The surface covered by this binder spans helices, strands and loops of a DUF4258 domain-containing protein from Gammaproteobacteria, and it mixes charged, polar and hydrophobic side chains.

The target sequence was: MSKSEPLTIAEFPLTAKSAKRILRDLAENHTGRVKFSKHARERLEERDITIQQVLCVLKSTSNRFHEGPYQTERGDWKMNVEGIASGESIRVPLTLKRHEDDPQIFIITVINI

The starting design, a 90-residue minibinder, was: SNLRALRKIGLKILEAALAALKAKGVKEKDIEILRRDMKKFLDENPSATFNEAQDYMEQLLFRYDLGTEENFAIASEVFDKFKAEYRRIQ

Predicted starting complex, target first:
Amino acid sequence: MSKSEPLTIAEFPLTAKSAKRILRDLAENHTGRVKFSKHARERLEERDITIQQVLCVLKSTSNRFHEGPYQTERGDWKMNVEGIASGESIRVPLTLKRHEDDPQIFIITVINI
Amino acid sequence: SNLRALRKIGLKILEAALAALKAKGVKEKDIEILRRDMKKFLDENPSATFNEAQDYMEQLLFRYDLGTEENFAIASEVFDKFKAEYRRIQ
Repeated sequence: MSKSEPLTIAEFPLTAKSAKRILRDLAENHTGRVKFSKHARERLEERDITIQQVLCVLKSTSNRFHEGPYQTERGDWKMNVEGIASGESIRVPLTLKRHEDDPQIFIITVINI
Repeated sequence: SNLRALRKIGLKILEAALAALKAKGVKEKDIEILRRDMKKFLDENPSATFNEAQDYMEQLLFRYDLGTEENFAIASEVFDKFKAEYRRIQ
């Protein structure tokens, strides 16, 4: 994988196009920056959805934004990304935030659709 | 096994989840918004499964900036209790 710096959140407002590029970069090249809450990990186990399936949705050129991106009061960007991975249609509500200096994806839950 | 019985169970789950969220400090204004939208969902989707109802509740929590780890855990615990009880009486 690339050793380059992750793409940054450089625009205001963050567009869906830019968000999609950042999500793909993080999921492909900086997977350590894709974080799952305890609740999200429990939901993955309950639903037999793997982390790789979620990463595939984030990387997919055919994913769609169900809602967002739009900015929270704390300045983070929340969005709903949906797509198909391994025959499962899933929706991933996530927050794109700066952690220290670089972007981080935080996933609070995962939804089958 | 009829739609009225399923809707009654869905309403019980909803009110239990809202009561638990309120007890943990979610403001009444937000409780009313969640109730309104969730009731609309249940009315429009009378055959929704427990998982579908839970997913929609979590989506609403996320939508209204109530999507904290604690709030998801509270809602999940309520839904899990009712899912387990329902399975036992099937």

Every structure and verdict on binding here came from computed predictions of the interface, with no experiment behind them. Each mutant carried one edit to the binder and was compared with the incumbent, the best design up to that point.

## E58->R

We begin on binder helix 3 with E58->R. The glutamate had a salt bridge to target R43, and it both touched and hydrogen-bonded to target H39 and T109. The edit was predicted to strongly disfavor complex formation. The mutant could not be placed reliably, but a positive charge facing R43 would plausibly be repelled.

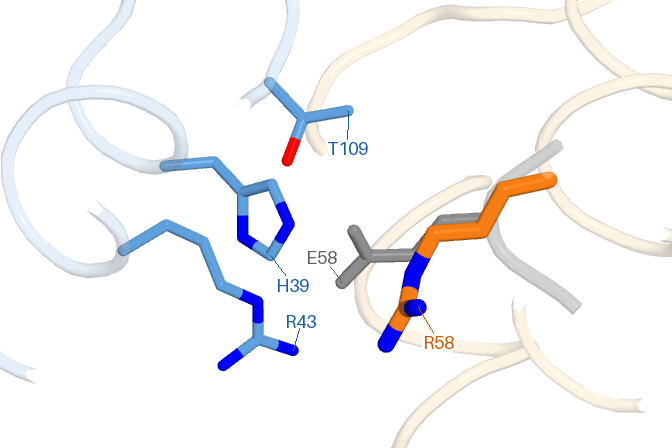
E58->R is shown with target H39, R43 and T109, with the old side chain in gray, the new one in orange and target residues in blue. Here and below, any dashes link polar atoms that lie close in one sampled model; only those that persist from model to model count as bonds in the text.

## F72->Y

On helix 4, F72->Y added a hydroxyl to a ring that rested against target H39, I108 and T109. Predicted binding held about steady, and the incumbent stayed. Tyrosine met the same three residues, so the hydroxyl apparently added little.

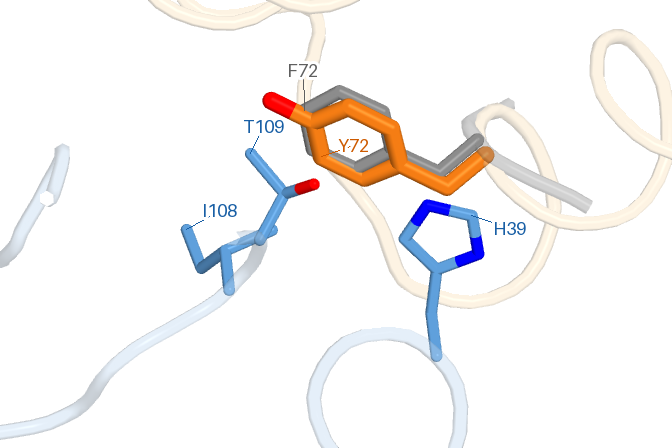
F72->Y is shown with target H39, I108 and T109.

## F62->Y

F62->Y made the same swap on helix 3. The phenylalanine lay among target K78, M79, N80, P93, L94 and I108, and its backbone hydrogen-bonded to K78. This mutant was modelled as affinity-lowering. No trustworthy arrangement emerged, though a hydroxyl might be hard to accommodate in that largely hydrophobic patch.

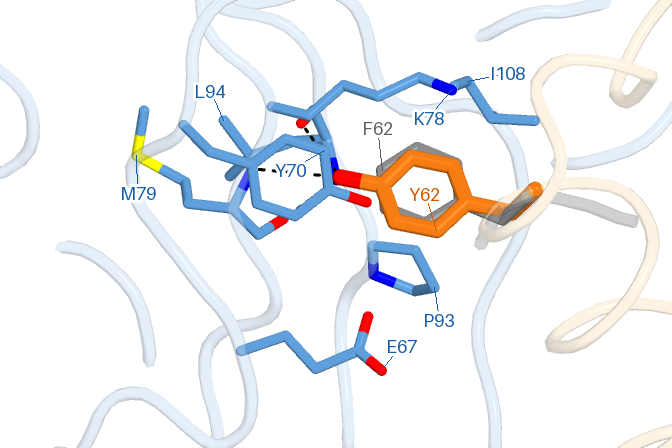
F62->Y is shown with target residues including K78, M79, P93, L94 and I108.

## D55->E

Consider D55->E, which lengthened a helix 3 acid that formed salt bridges with target R43 and R47 and leaned on target I111. It worsened predicted binding. The new contacts were uncertain, but since the charge was unchanged, reach probably mattered.

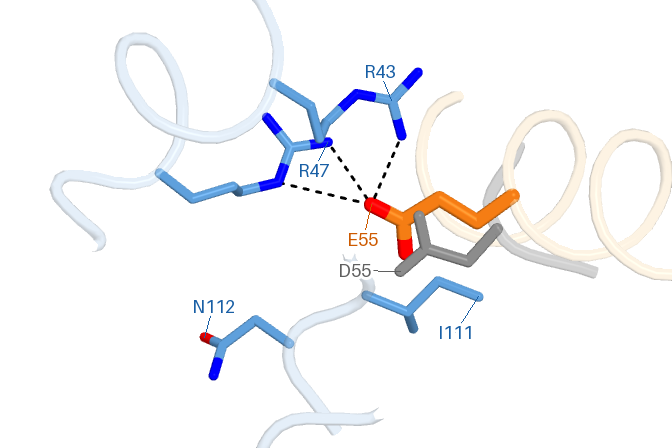
D55->E is shown with target R43, R47, I111 and N112.

## Q59->H

One turn along, Q59->H replaced a glutamine that hydrogen-bonded to target N80 and touched target I111. All told, this mutant was expected to bind more weakly. Its placement was unresolved, so we can only guess that the rigid ring failed to mimic the flexible amide.

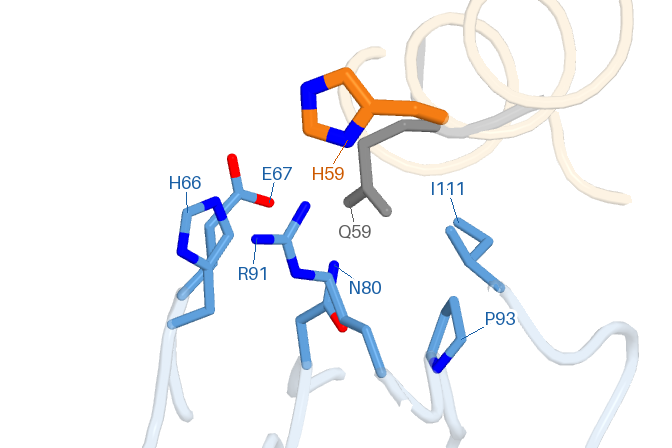
Q59->H is shown with target residues including N80, R91 and I111.

## G67->D

In the loop between binder helices 3 and 4, G67->D replaced a glycine that only grazed target I108. In the modelled complex, this was a strongly affinity-enhancing change, and the mutant became the incumbent.

The aspartate formed a salt bridge with target K78, the likely source of the gain. Elsewhere, binder Q54 gained a hydrogen bond to target R43, although binder K83 also came near that like charge. Binder F62 lost contact with target N80, and binder E69 traded its hydrogen bond with target S37 for packing.

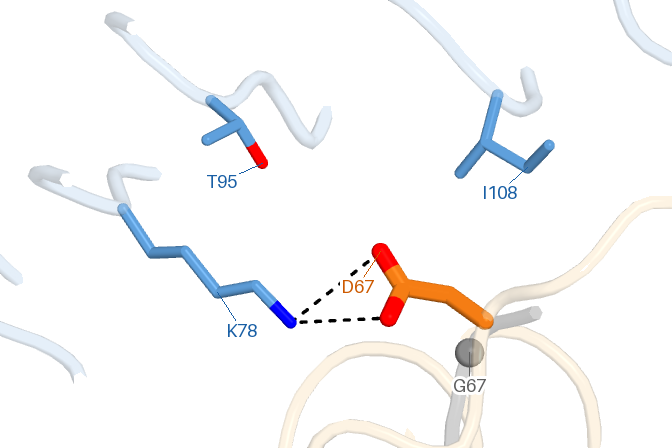
G67->D is shown with target K78, T95 and I108.

## E58->M

With D67 in the binder, E58->M removed the acid that engaged target H39, R43 and T109. The edit was predicted to disfavor complex formation. Methionine merely brushed those three residues, which suggested that a hydrophobic chain could not replace the salt bridge and hydrogen bonds.

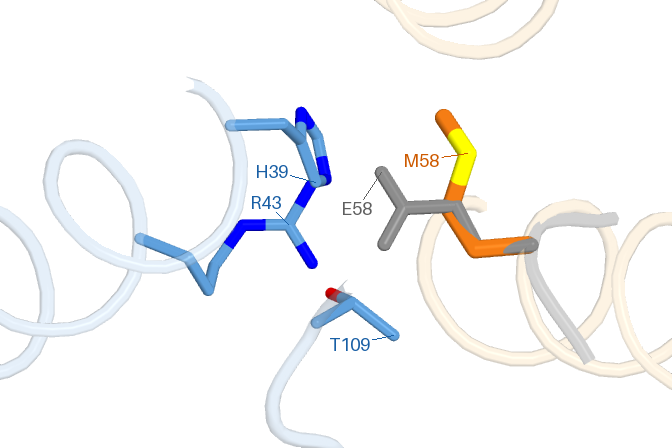
E58->M is shown with target H39, R43 and T109.

## D80->K

D80->K reversed a charge on binder helix 4. The aspartate had been near target E46 at the start, but had no lasting target contact in the incumbent. Computed binding was essentially level, and the edit was left behind. Lysine found no stable partner either, which probably explained the indifference.

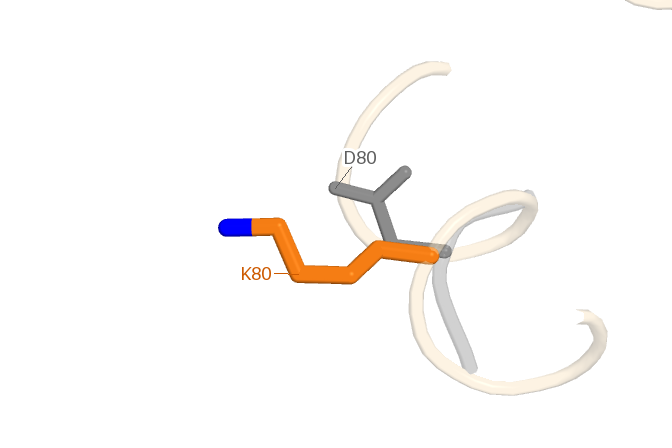
D80->K is shown with no target residue close enough to draw.

## E69->N

E69->N shortened and neutralized a helix 4 residue that lay against target S37 and K38 and hydrogen-bonded to the backbone of target K38 and H39. The prediction classed this mutant as affinity-lowering. Asparagine kept only the bond to H39, and binder Q54 lost its hold on target R43. The longer, charged glutamate presumably suited that stretch of backbone better.

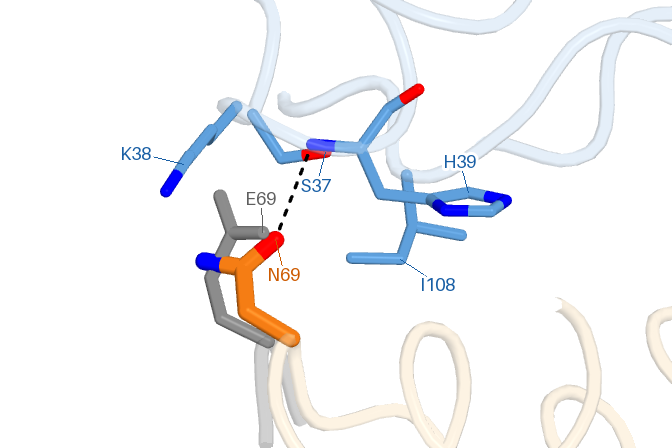
E69->N is shown with target S37, K38, H39 and I108.

## F62->M

Now take F62->M, which removed a ring that, in the incumbent, sat against target K78, P93 and L94. It made predicted binding far worse. Methionine kept those neighbors and the backbone hydrogen bond to K78, so the contacts did not explain the size of the loss. Perhaps a flat, rigid ring filled the space better.

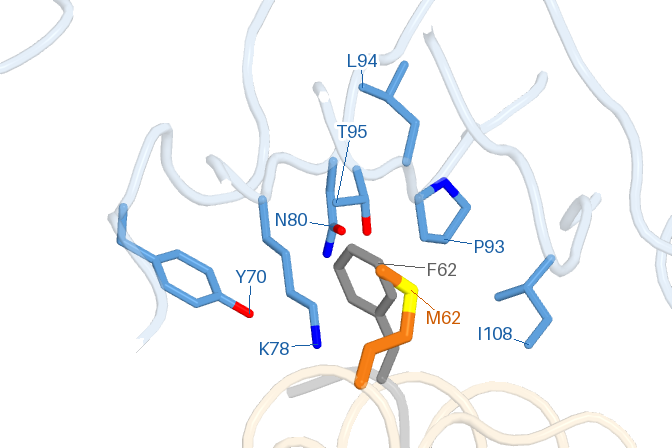
F62->M is shown with target residues including K78, P93 and L94.

## R63->K

R63->K changed a helix 3 arginine that formed a salt bridge with target E67. Overall, the mutant was expected to bind about as well as the incumbent, which stayed. Lysine lost the bridge and only skimmed target Y70, suggesting that the pairing contributed little.

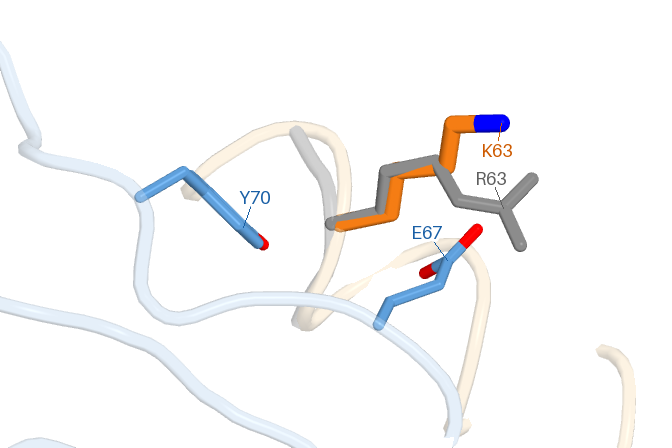
R63->K is shown with target E67 and Y70.

## D55->L

D55->L replaced the aspartate that paired with target R43 and R47, touched target I111 and by now hydrogen-bonded to the backbone of target N112. For the computed complex, this was a sharply affinity-reducing change. Leucine rested on R47 and I111 but made none of those polar bonds, and binder Q54 let go of R43. Hydrophobic contact apparently could not make up for the missing acid.

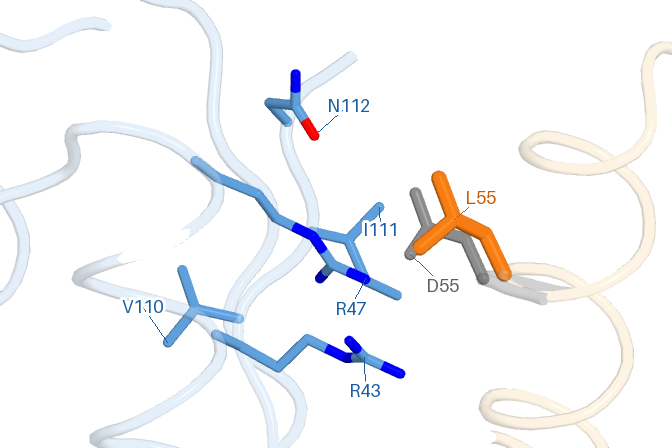
D55->L is shown with target R43, R47, V110, I111 and N112.

## F82->Y

F82->Y altered a helix 4 residue with no persistent target contact. The edit was predicted to favor complex formation, and it joined D67 in a new incumbent.

Tyrosine did not engage the target either. Binder N51 gained contact with target R47, while the losses included the salt bridge from binder D55 to target R43. These shifts offered no clear explanation, though an indirect effect on helix packing was possible.

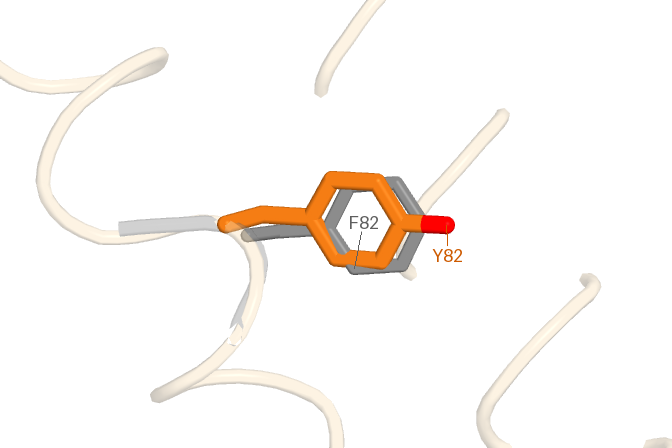
F82->Y is shown with no target residue near enough to include.

## E58->D

E58->D shortened the acid that bonded to target H39, R43 and T109. Predicted binding improved over the incumbent, and this edit was carried forward too.

Aspartate kept all of the glutamate's interactions. Binder D55 regained its bridge to target R43 while losing its bond to the backbone of target N112. Binder Q54 settled against R43, and binder N51 hydrogen-bonded to target R47. The shorter acid may have let helix 3 sit better against both arginines.

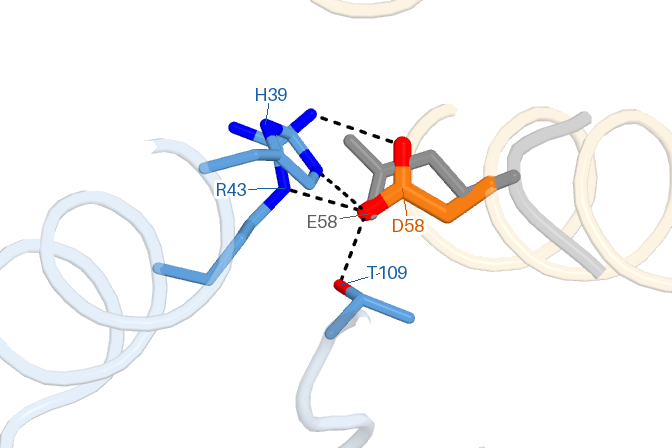
E58->D is shown with target H39, R43 and T109.

## D65->H

Back in the binder loop, D65->H replaced an aspartate that formed a salt bridge with target K78. The mutant was modelled as affinity-preserving and was not adopted. Histidine hydrogen-bonded to K78 and lay against both it and target Y70, which plausibly offset the lost bridge.

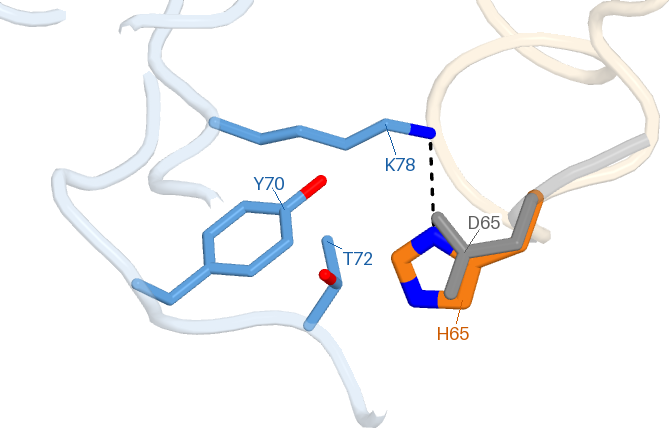
D65->H is shown with target Y70, T72 and K78.

## F72->H

Consider F72->H, which put a smaller, more polar ring where phenylalanine now touched target H39 and I108. It left predicted binding about the same, and the incumbent remained. Histidine kept both contacts, suggesting that this site accepted several kinds of ring.

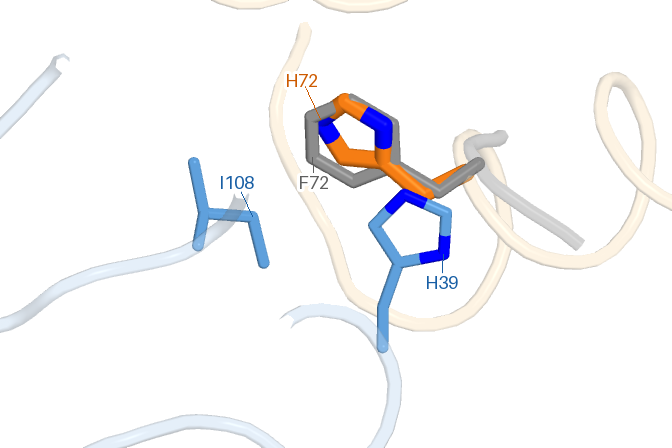
F72->H is shown with target H39 and I108.

## What this target wants

The best design overall carried G67->D, F82->Y and E58->D. It had a confidently modelled interface and was predicted to bind far better than the start.

Its sequence was: SNLRALRKIGLKILEAALAALKAKGVKEKDIEILRRDMKKFLDENPSATFNEAQDYMDQLLFRYDLDTEENFAIASEVFDKYKAEYRRIQ

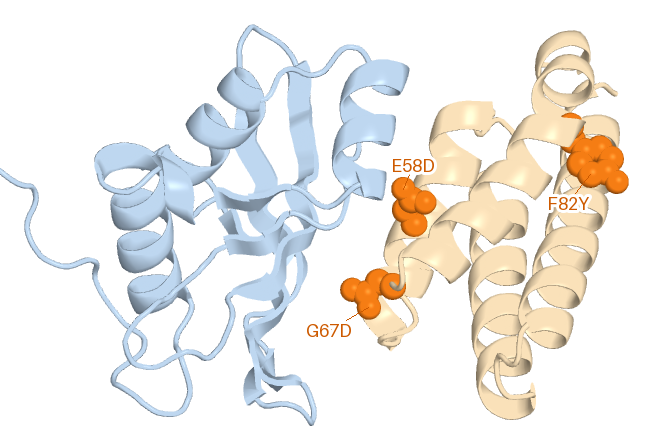
The whole final complex is shown with the target in pale blue, the binder in pale orange and the side chains that differ from the start as orange spheres.

The predictions favored an interface carried by binder helix 3, with short acids at positions 55 and 58 facing target R43, R47, H39 and T109. They also favored glutamine at binder 59 beside target N80, and phenylalanine at binder 62 against target P93 and L94. Beyond that helix, they preferred aspartate at binder 67 to pair with target K78, and glutamate at binder 69 to reach the backbone of target K38 and H39. Tyrosine at binder 82 helped for reasons that remained unclear.

Binder positions 63, 65, 72 and 80 tolerated the replacements tried. In the binder, the predictions argued against longer acids or hydrophobic side chains at 55 and 58, arginine at 58, histidine at 59, tyrosine or methionine at 62, and asparagine at 69.